# Mutations in a minibinder against a Stenotrophomonas DUF4304 protein

## The covered surface

The binder covers a patch of β-strands, their neighboring loops and a little helix on a DUF4304 domain-containing protein from Stenotrophomonas. Aromatic and aliphatic side chains lie here among charged ones, and the 88-residue minibinder meets them mainly with its own strands and one helix. All structures and binding effects described here are computed predictions, not measurements.

Target sequence, possibly one domain of the protein: MKGYDCVKTPGQLMAISIKKVLLPALRQLGFGGSGVAHFVRASDAHRDFLSIQYWTYGGSFILEFSRVPAAWVDPESGEAPKRVFETDPLLRKRLIDTEQHKDFRGFSFKDFGSEQSRYDQLAASVVALLPQIEAWLEDGIQGPNIH

Starting binder sequence: MLKNLKAERLSPDDFLVSFEDDDYIYRQYIFLMQFDKNGLPKKFFHNGSVEINKKTGKRIRRPKSRWSRKELEELVKAAFEEYLKTQQ

Structure prediction before any mutation:
Amino acid sequence: MKGYDCVKTPGQLMAISIKKVLLPALRQLGFGGSGVAHFVRASDAHRDFLSIQYWTYGGSFILEFSRVPAAWVDPESGEAPKRVFETDPLLRKRLIDTEQHKDFRGFSFKDFGSEQSRYDQLAASVVALLPQIEAWLEDGIQGPNIH
Amino acid sequence: MLKNLKAERLSPDDFLVSFEDDDYIYRQYIFLMQFDKNGLPKKFFHNGSVEINKKTGKRIRRPKSRWSRKELEELVKAAFEEYLKTQQ
């Protein structure tokens, strides 16, 4: 059974590239957190949340994000959010790929195989789109990848 | 028993699917990615849910639904069957 430990799934290969390529770019923008999927960036004025969400059916992912005022709490619970999923769903936006699939617009690594460099290239393409997240959060400008 | 199944478009890619039992209203936030040959949703992102206690009005936000993915898919499909009728 030791041979199975050496074979990485597409999801594992994608996670390696996200950690190597995407996470440093997110940290450069000020997004922090102890894990690899949920991030927070705070200032005196606001708190920004971001998550990397894999598609439940496999083979793709998206980024979901939201900005709330620094003192924002859910008026029903009185609790401050810790992750994007605890903010108002109507205030959330997603970064998605508009070019890869007619039926699905996430960042797809379907059929990428075992070559790590393909996953690195996808992660790098996501990094190139991060300025659209900033434009939305700061100015409300909805770029082509923001949904 | 779940009742009052409905869907509402929130944006080009987002829907709200709601239904209720005697105690709660359940709101499911859906990001649609694939449709079947009849124009009904097959696969989607689930962006979380809100549960509203009918007696108190209190809202609870959850990252996932109370239903299995398969059960949620059937509920979403049923809600869209009603939605498509209203779009004619």

Each mutant is built on the incumbent, the best binder so far, and compared with it. Mutations are always in the binder.

## The binder's helix and central strands

The first mutant combines Asp14→Glu, Arg69→Asp and Glu73→Thr. Asp14 forms a salt bridge with target Arg94, while on the helix Arg69 rests against target Thr56 and Glu73 both packs and hydrogen-bonds with target Tyr57. The mutant scores far below the incumbent and cannot be placed reliably on the target. Shorter helix side chains may fail to reach the target's loop, but no mutation can be singled out.

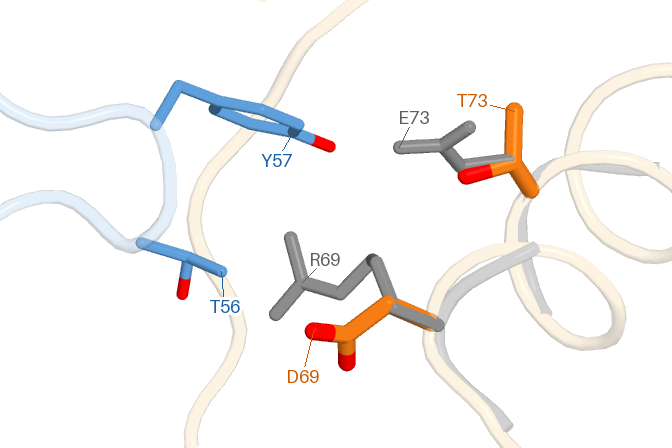
Arg69→Asp and Glu73→Thr, laid onto the earlier pose beside target Thr56 and Tyr57, with old side chains gray, new ones orange and target residues blue. Dashes in these pictures mark polar contacts in a single prediction; the text follows the consensus of the predictions, so the two can differ.

Met33→Trp and Gln34→Lys alter strand 3, where Met33 lies against target Phe104 and Arg105 and Gln34 touches target Asp103. The pair is expected to hurt greatly. Lys34 gains a salt bridge to that aspartate, while Trp33 trades target Phe104 for Trp55. A rigid indole may fit this loop less well than flexible methionine.

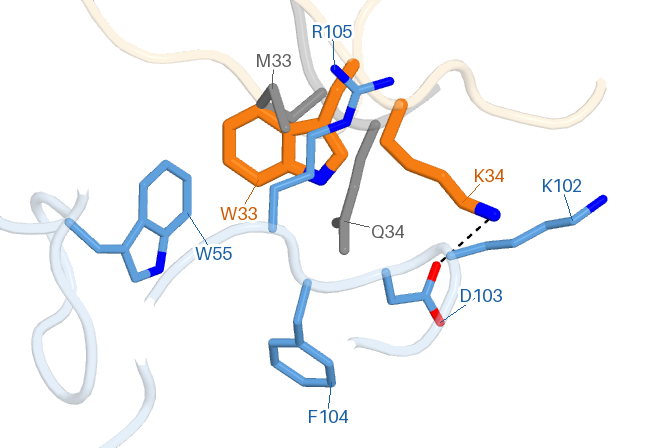
Met33→Trp and Gln34→Lys near target Trp55, Asp103, Phe104 and Arg105, with the old binder laid onto the new pose.

Tyr29→His replaces a ring that sits on target Pro89. This mutant scores below the incumbent. His29 still meets the proline, and binder Leu32 picks up target Ile62 and Arg105, but binder Asn47 loses its backbone hydrogen bond to target Arg92 and binder Met33 leaves target Arg105. In this setting, the smaller ring seems to let the strands shift.

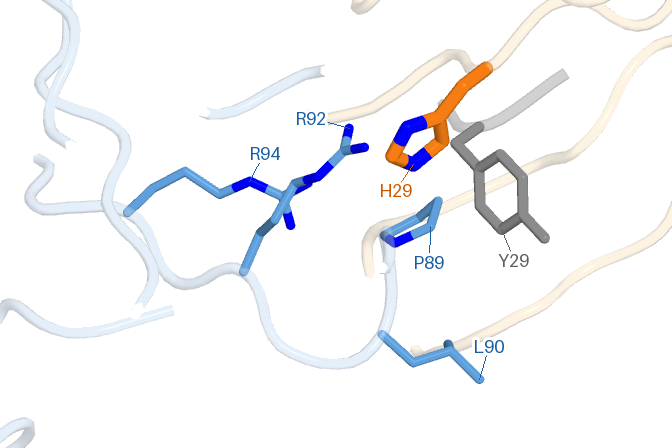
Tyr29→His beside target Pro89, Leu90, Arg92 and Arg94.

Leu10→Asn, Phe44→Leu and Glu73→Met come together. Leu10 leans on target Leu90, Phe44 grazes target Trp55, and Glu73 engages target Tyr57. The result falls far below the incumbent, with no dependable binding arrangement. Either losing a leucine pairing or removing the hydrogen bond to the tyrosine could contribute.

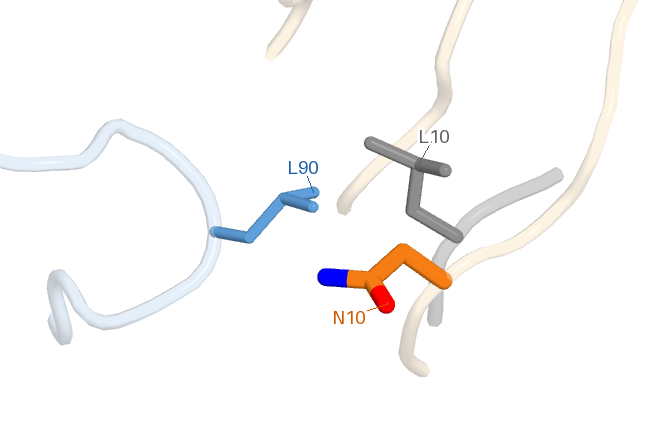
Leu10→Asn next to target Leu90.

Asp13→Gln changes a residue that pairs with target Arg105 and hydrogen-bonds to target His147; Phe31→Ile changes a ring set among target Ile62, Ile96 and His147. Together they are expected to hurt severely, and the binder's position becomes uncertain. Glutamine cannot form the salt bridge, and isoleucine probably covers less of the hydrophobic patch.

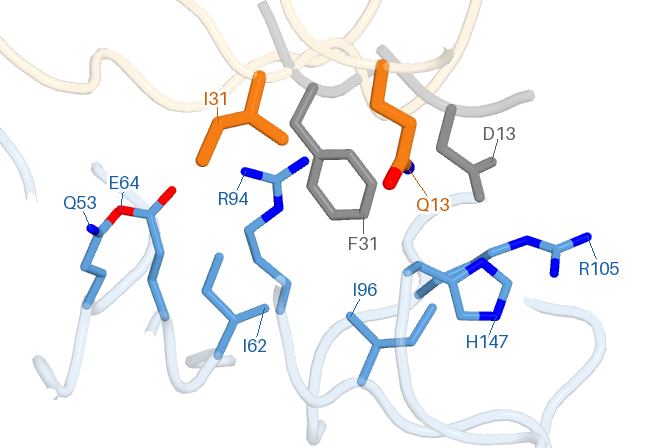
Phe31→Ile and Asp13→Gln near target Ile62, Ile96, Arg105 and His147.

Phe31→Ile, at the same patch, is now paired with Asn47→Lys, where the backbone hydrogen-bonds to target Arg92. This mutant also scores far lower and yields no trustworthy complex. The shared isoleucine is a suspect, though never tested alone, and lysine would bring positive charge toward target Arg92 and Arg94.

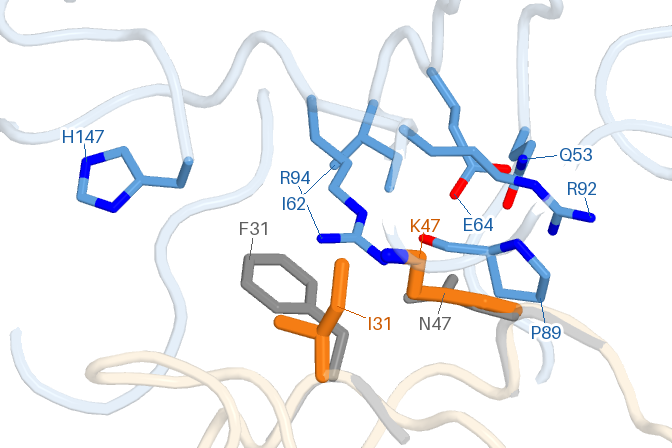
Asn47→Lys and Phe31→Ile, laid onto the earlier pose near target Ile62, Glu64, Arg92 and Arg94.

The next mutant carries Phe44→Leu, Phe45→Trp and Glu73→Asn. Phe44 only brushes target Trp55, whereas Phe45 nestles against target Trp55, Ile62 and Phe104; Glu73 lies along target Tyr57. The combination scores below the incumbent. Trp45 reaches target Tyr54 and Phe61 but gives up Phe104, and Asn73 keeps the hydrogen bond without the packing. Extra bulk at one site or shorter reach at the other may be the cost.

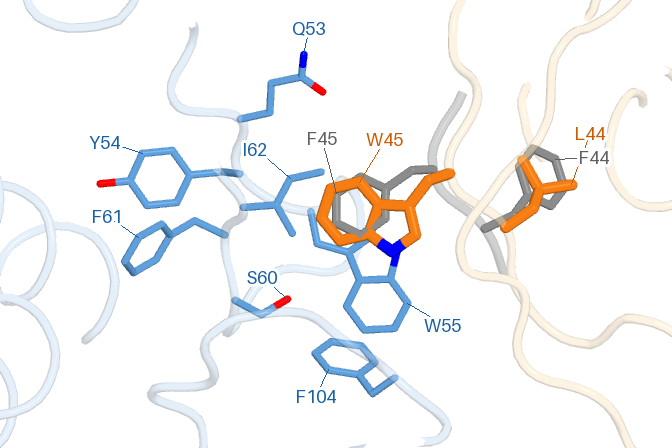
Phe45→Trp and Phe44→Leu beside target Tyr54, Trp55, Phe61, Ile62 and Phe104.

Asp14→Arg, Gln34→Gly and Asn47→Val change the partners of target Arg94, Asp103 and Arg92, respectively. The predicted harm is large, and no convincing placement emerges. Arginine facing arginine would turn attraction into repulsion, although the other mutations may matter too.

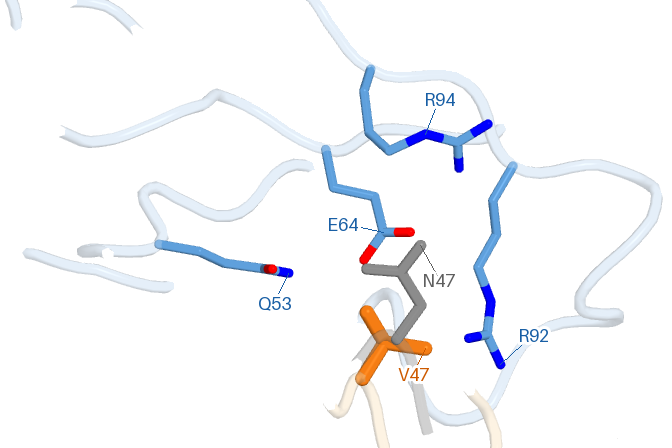
Asn47→Val near target Gln53, Glu64, Arg92 and Arg94.

## Strand 5 and the region around target Arg92

Lys58→Tyr affects a strand 5 residue with no lasting target contact. It scores above the starting design and becomes the incumbent. Tyr58 has no stable partner either, though binder Arg61 now lies against target Glu76. Any benefit is presumably indirect.

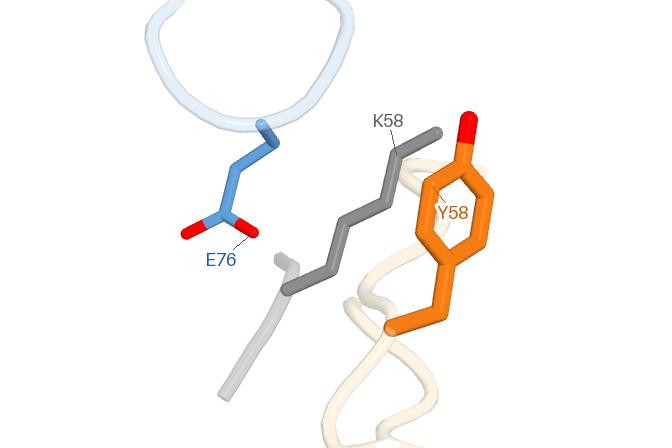
Lys58→Tyr with target Glu76.

Tyr29→His returns alongside Asn47→Gln. Tyr29 rests on target Pro89, and in this incumbent Asn47 hydrogen-bonds to target Gln53 and Glu64 as well as, through its backbone, Arg92. The pair is expected to help, and both mutations are carried forward. His29 adds a hydrogen bond to target Arg92. Gln47 keeps the bonds to target Gln53 and Arg92, packs against Glu64 and reaches Arg94, while the backbone of binder His46 also bonds to target Gln53. Since histidine alone scored lower earlier, its value seems to depend on context, perhaps the longer amide nearby.

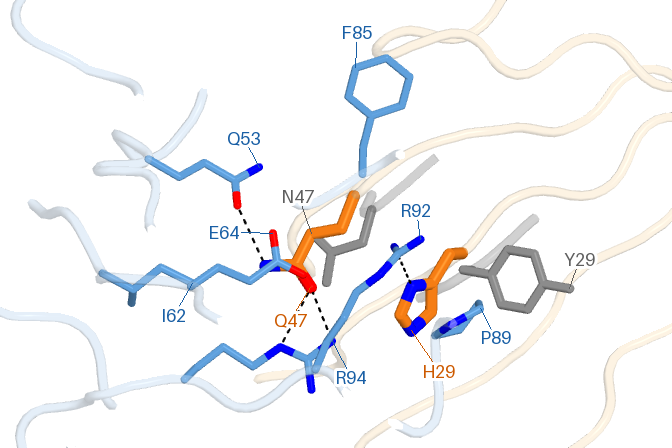
Asn47→Gln and Tyr29→His among target Gln53, Glu64, Pro89, Arg92 and Arg94.

Arg27→Tyr alters a strand 3 residue that makes no consistent contact with the target. The mutant scores far below the incumbent. Tyr27 makes none either, yet the hydrogen bonds from binder His29 to target Arg92 and from binder His46 to target Gln53 disappear. The arginine may help position the binder's strands.

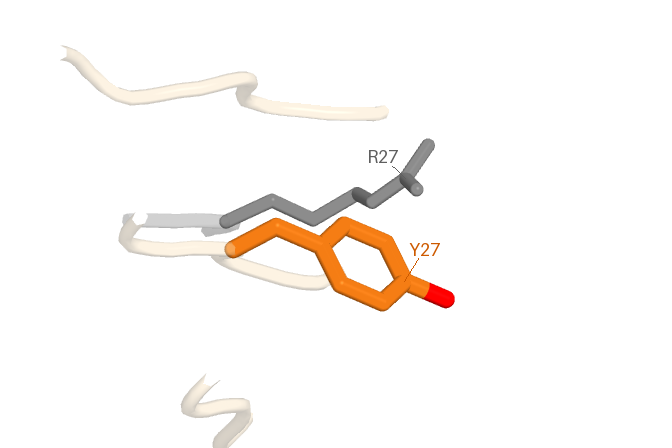
Arg27→Tyr, with no target residue close enough to draw.

Arg27→Tyr, away from the target, is repeated with Leu32→Ile, at a residue that just grazes target Arg105. Again the score is far lower. Ile32 remains a marginal contact, and binder Gln47 gains a hydrogen bond to target Glu64, but the bond from binder His46 to target Gln53 is lost. Tyr27 is the likelier cause, since it does comparable harm alone.

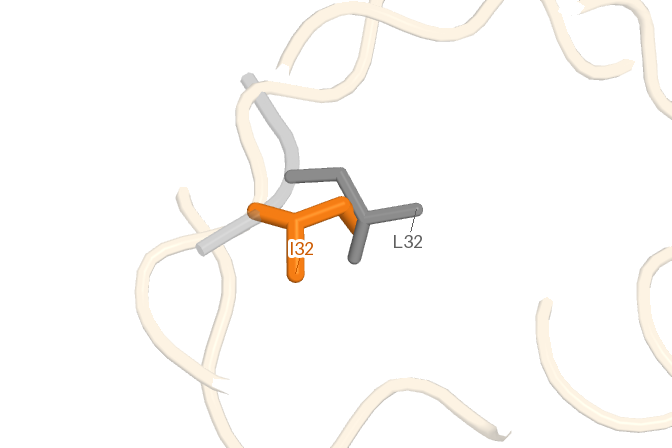
Leu32→Ile, with no target residue near enough to show.

## Target Trp55 and the flanking loops

Phe45→Met, Gly48→Val and Glu73→Phe are combined. Phe45 now contacts target Gln53, Tyr54, Trp55 and Ile62, Gly48 skims target Phe85, and Glu73 holds target Tyr57. The set is expected to hurt badly, leaving the complex poorly defined. It removes a broad aromatic face and a hydrogen-bond acceptor and adds bulk in place of glycine; these effects cannot be separated.

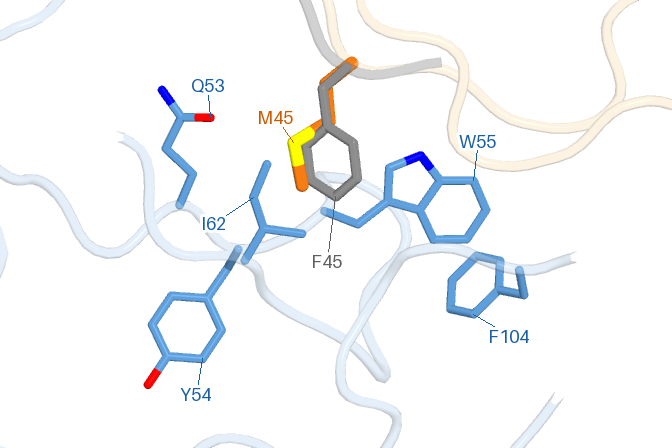
Phe45→Met beside target Gln53, Tyr54, Trp55 and Ile62.

Lys43→Tyr replaces a side chain lying across target Trp55 and Phe104. It scores about level with the incumbent, and lysine stays. Tyr43 retains only the tryptophan contact, suggesting that nonpolar surface matters more here than charge.

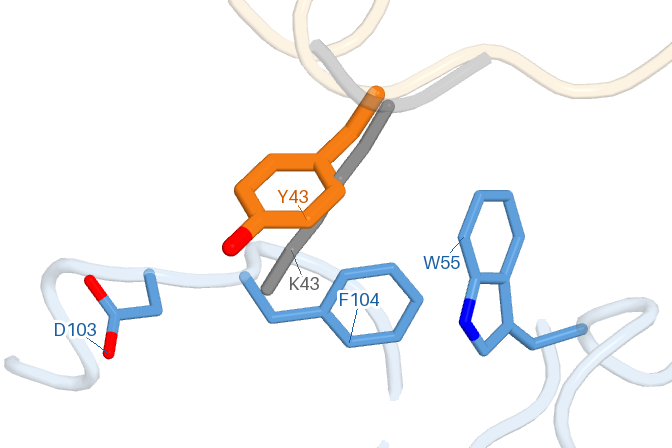
Lys43→Tyr near target Trp55, Asp103 and Phe104.

Leu32→Ile, Val50→Leu and the reversion Tyr58→Lys form the next mutant. Leu32 and Tyr58 lightly touch target Arg105 and Glu76, respectively, and Val50 has no regular partner. It scores above the incumbent, and all three mutations are kept. The Ile32 backbone hydrogen-bonds to target Arg105, Leu50 reaches target Glu76, and binder Leu10 regains target Leu90, while Lys58 stays clear. Branched isoleucine may steady the strand and leucine offers more reach, but neither is isolated.

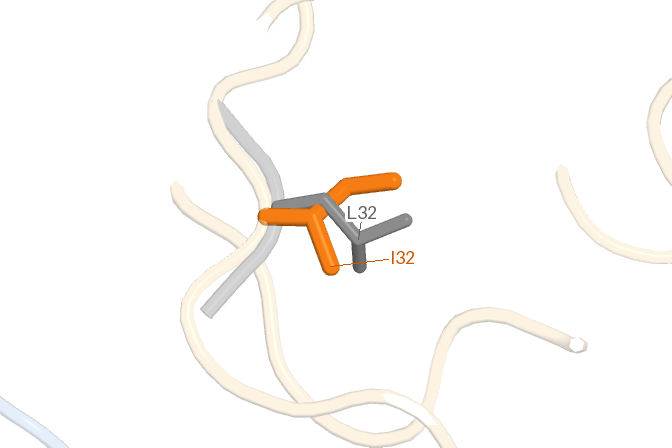
Leu32→Ile, shown without target residues because none lies close enough.

Phe31→Tyr comes with Arg62→Ser and Glu73→Asp. Phe31 sits among target Ile62, Arg94, Ile96 and His147, Arg62 brushes target Phe85, and Glu73 packs and bonds with target Tyr57. A large drop in score follows. Tyr31 hydrogen-bonds to target His147 but leaves Ile96, Ser62 settles against target Phe85, and Asp73 keeps only its hydrogen bond. Binder Leu10, His46 and Arg61 also lose contacts. New interactions apparently fail to repay the lost packing.

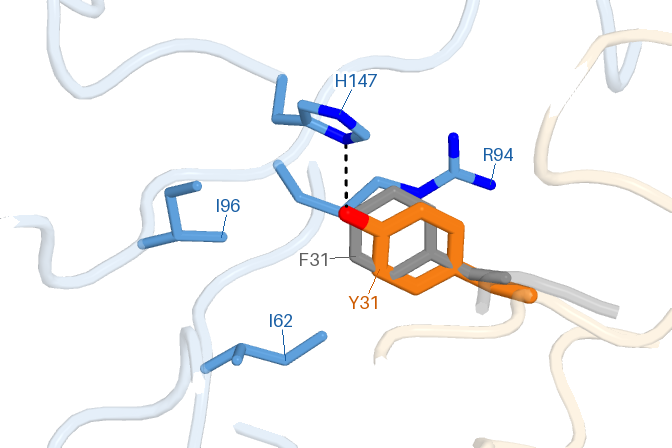
Phe31→Tyr among target Ile62, Arg94, Ile96 and His147.

Phe45→Tyr adds a hydroxyl to the ring that meets target Gln53, Tyr54, Trp55 and Ile62. Little change is expected, and phenylalanine is retained. Tyr45 keeps these partners except target Tyr54, so the six-membered ring probably does the work.

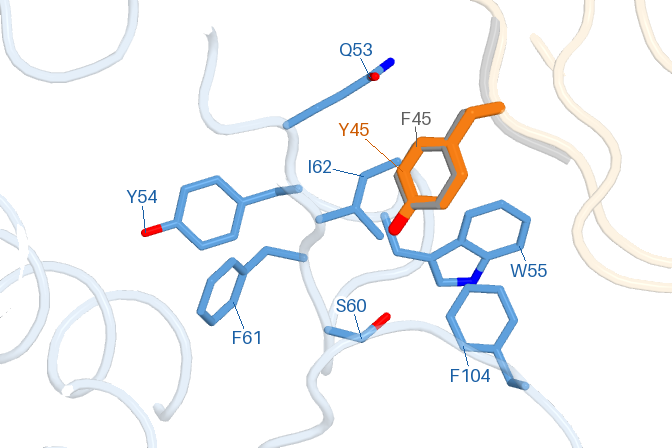
Phe45→Tyr beside target Gln53, Tyr54, Trp55 and Ile62.

## The interface as a whole

The best design carries Tyr29→His, Leu32→Ile, Asn47→Gln and Val50→Leu, with lysine restored at position 58. It scores far above the start, and its interface is predicted with confidence.

Final binder sequence: MLKNLKAERLSPDDFLVSFEDDDYIYRQHIFIMQFDKNGLPKKFFHQGSLEINKKTGKRIRRPKSRWSRKELEELVKAAFEEYLKTQQ

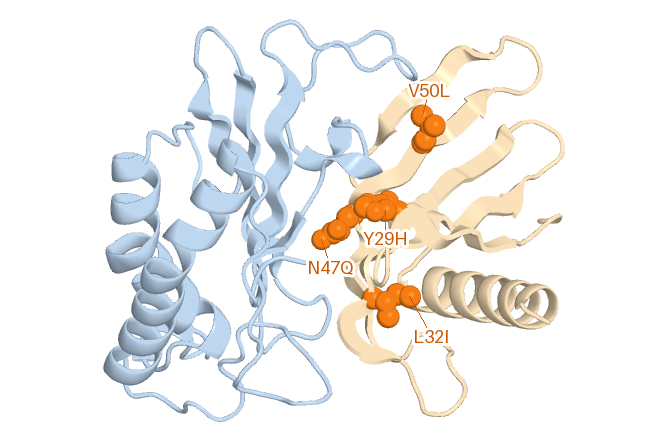
The final complex, with the target pale blue, the binder pale orange and side chains that differ from the start as orange spheres.

The predictions favor an aromatic core: binder Phe31 against target Ile62 and Ile96, and phenylalanine or tyrosine at binder position 45 against target Trp55 and Ile62. Around it, binder Met33 covers target Phe104 and Arg105, binder Leu10 meets target Leu90, and either lysine or tyrosine at binder position 43 lies on target Trp55.

For the polar surface, they favor binder His29 together with Gln47, engaging target Gln53, Arg92 and Arg94, and backbone hydrogen bonds from binder positions 32 and 33 to target Arg105. Binder Asp13 and Asp14 complement target Arg105 and Arg94, while binder Arg59 and Arg61 pair with target Glu76 and Asp74, with binder Leu50 alongside. On the helix, binder Glu73 is long enough both to bond to target Tyr57 and to pack against it.

The clearest changes to avoid in the binder are Arg27→Tyr, despite its distance from the target, and Tyr29→His on its own in the starting design. Mutants that replace Phe31, Asp13, Asp14 or Glu73, or put tryptophan at position 33 or 45, also score lower, though only as combinations, so these cautions are less certain.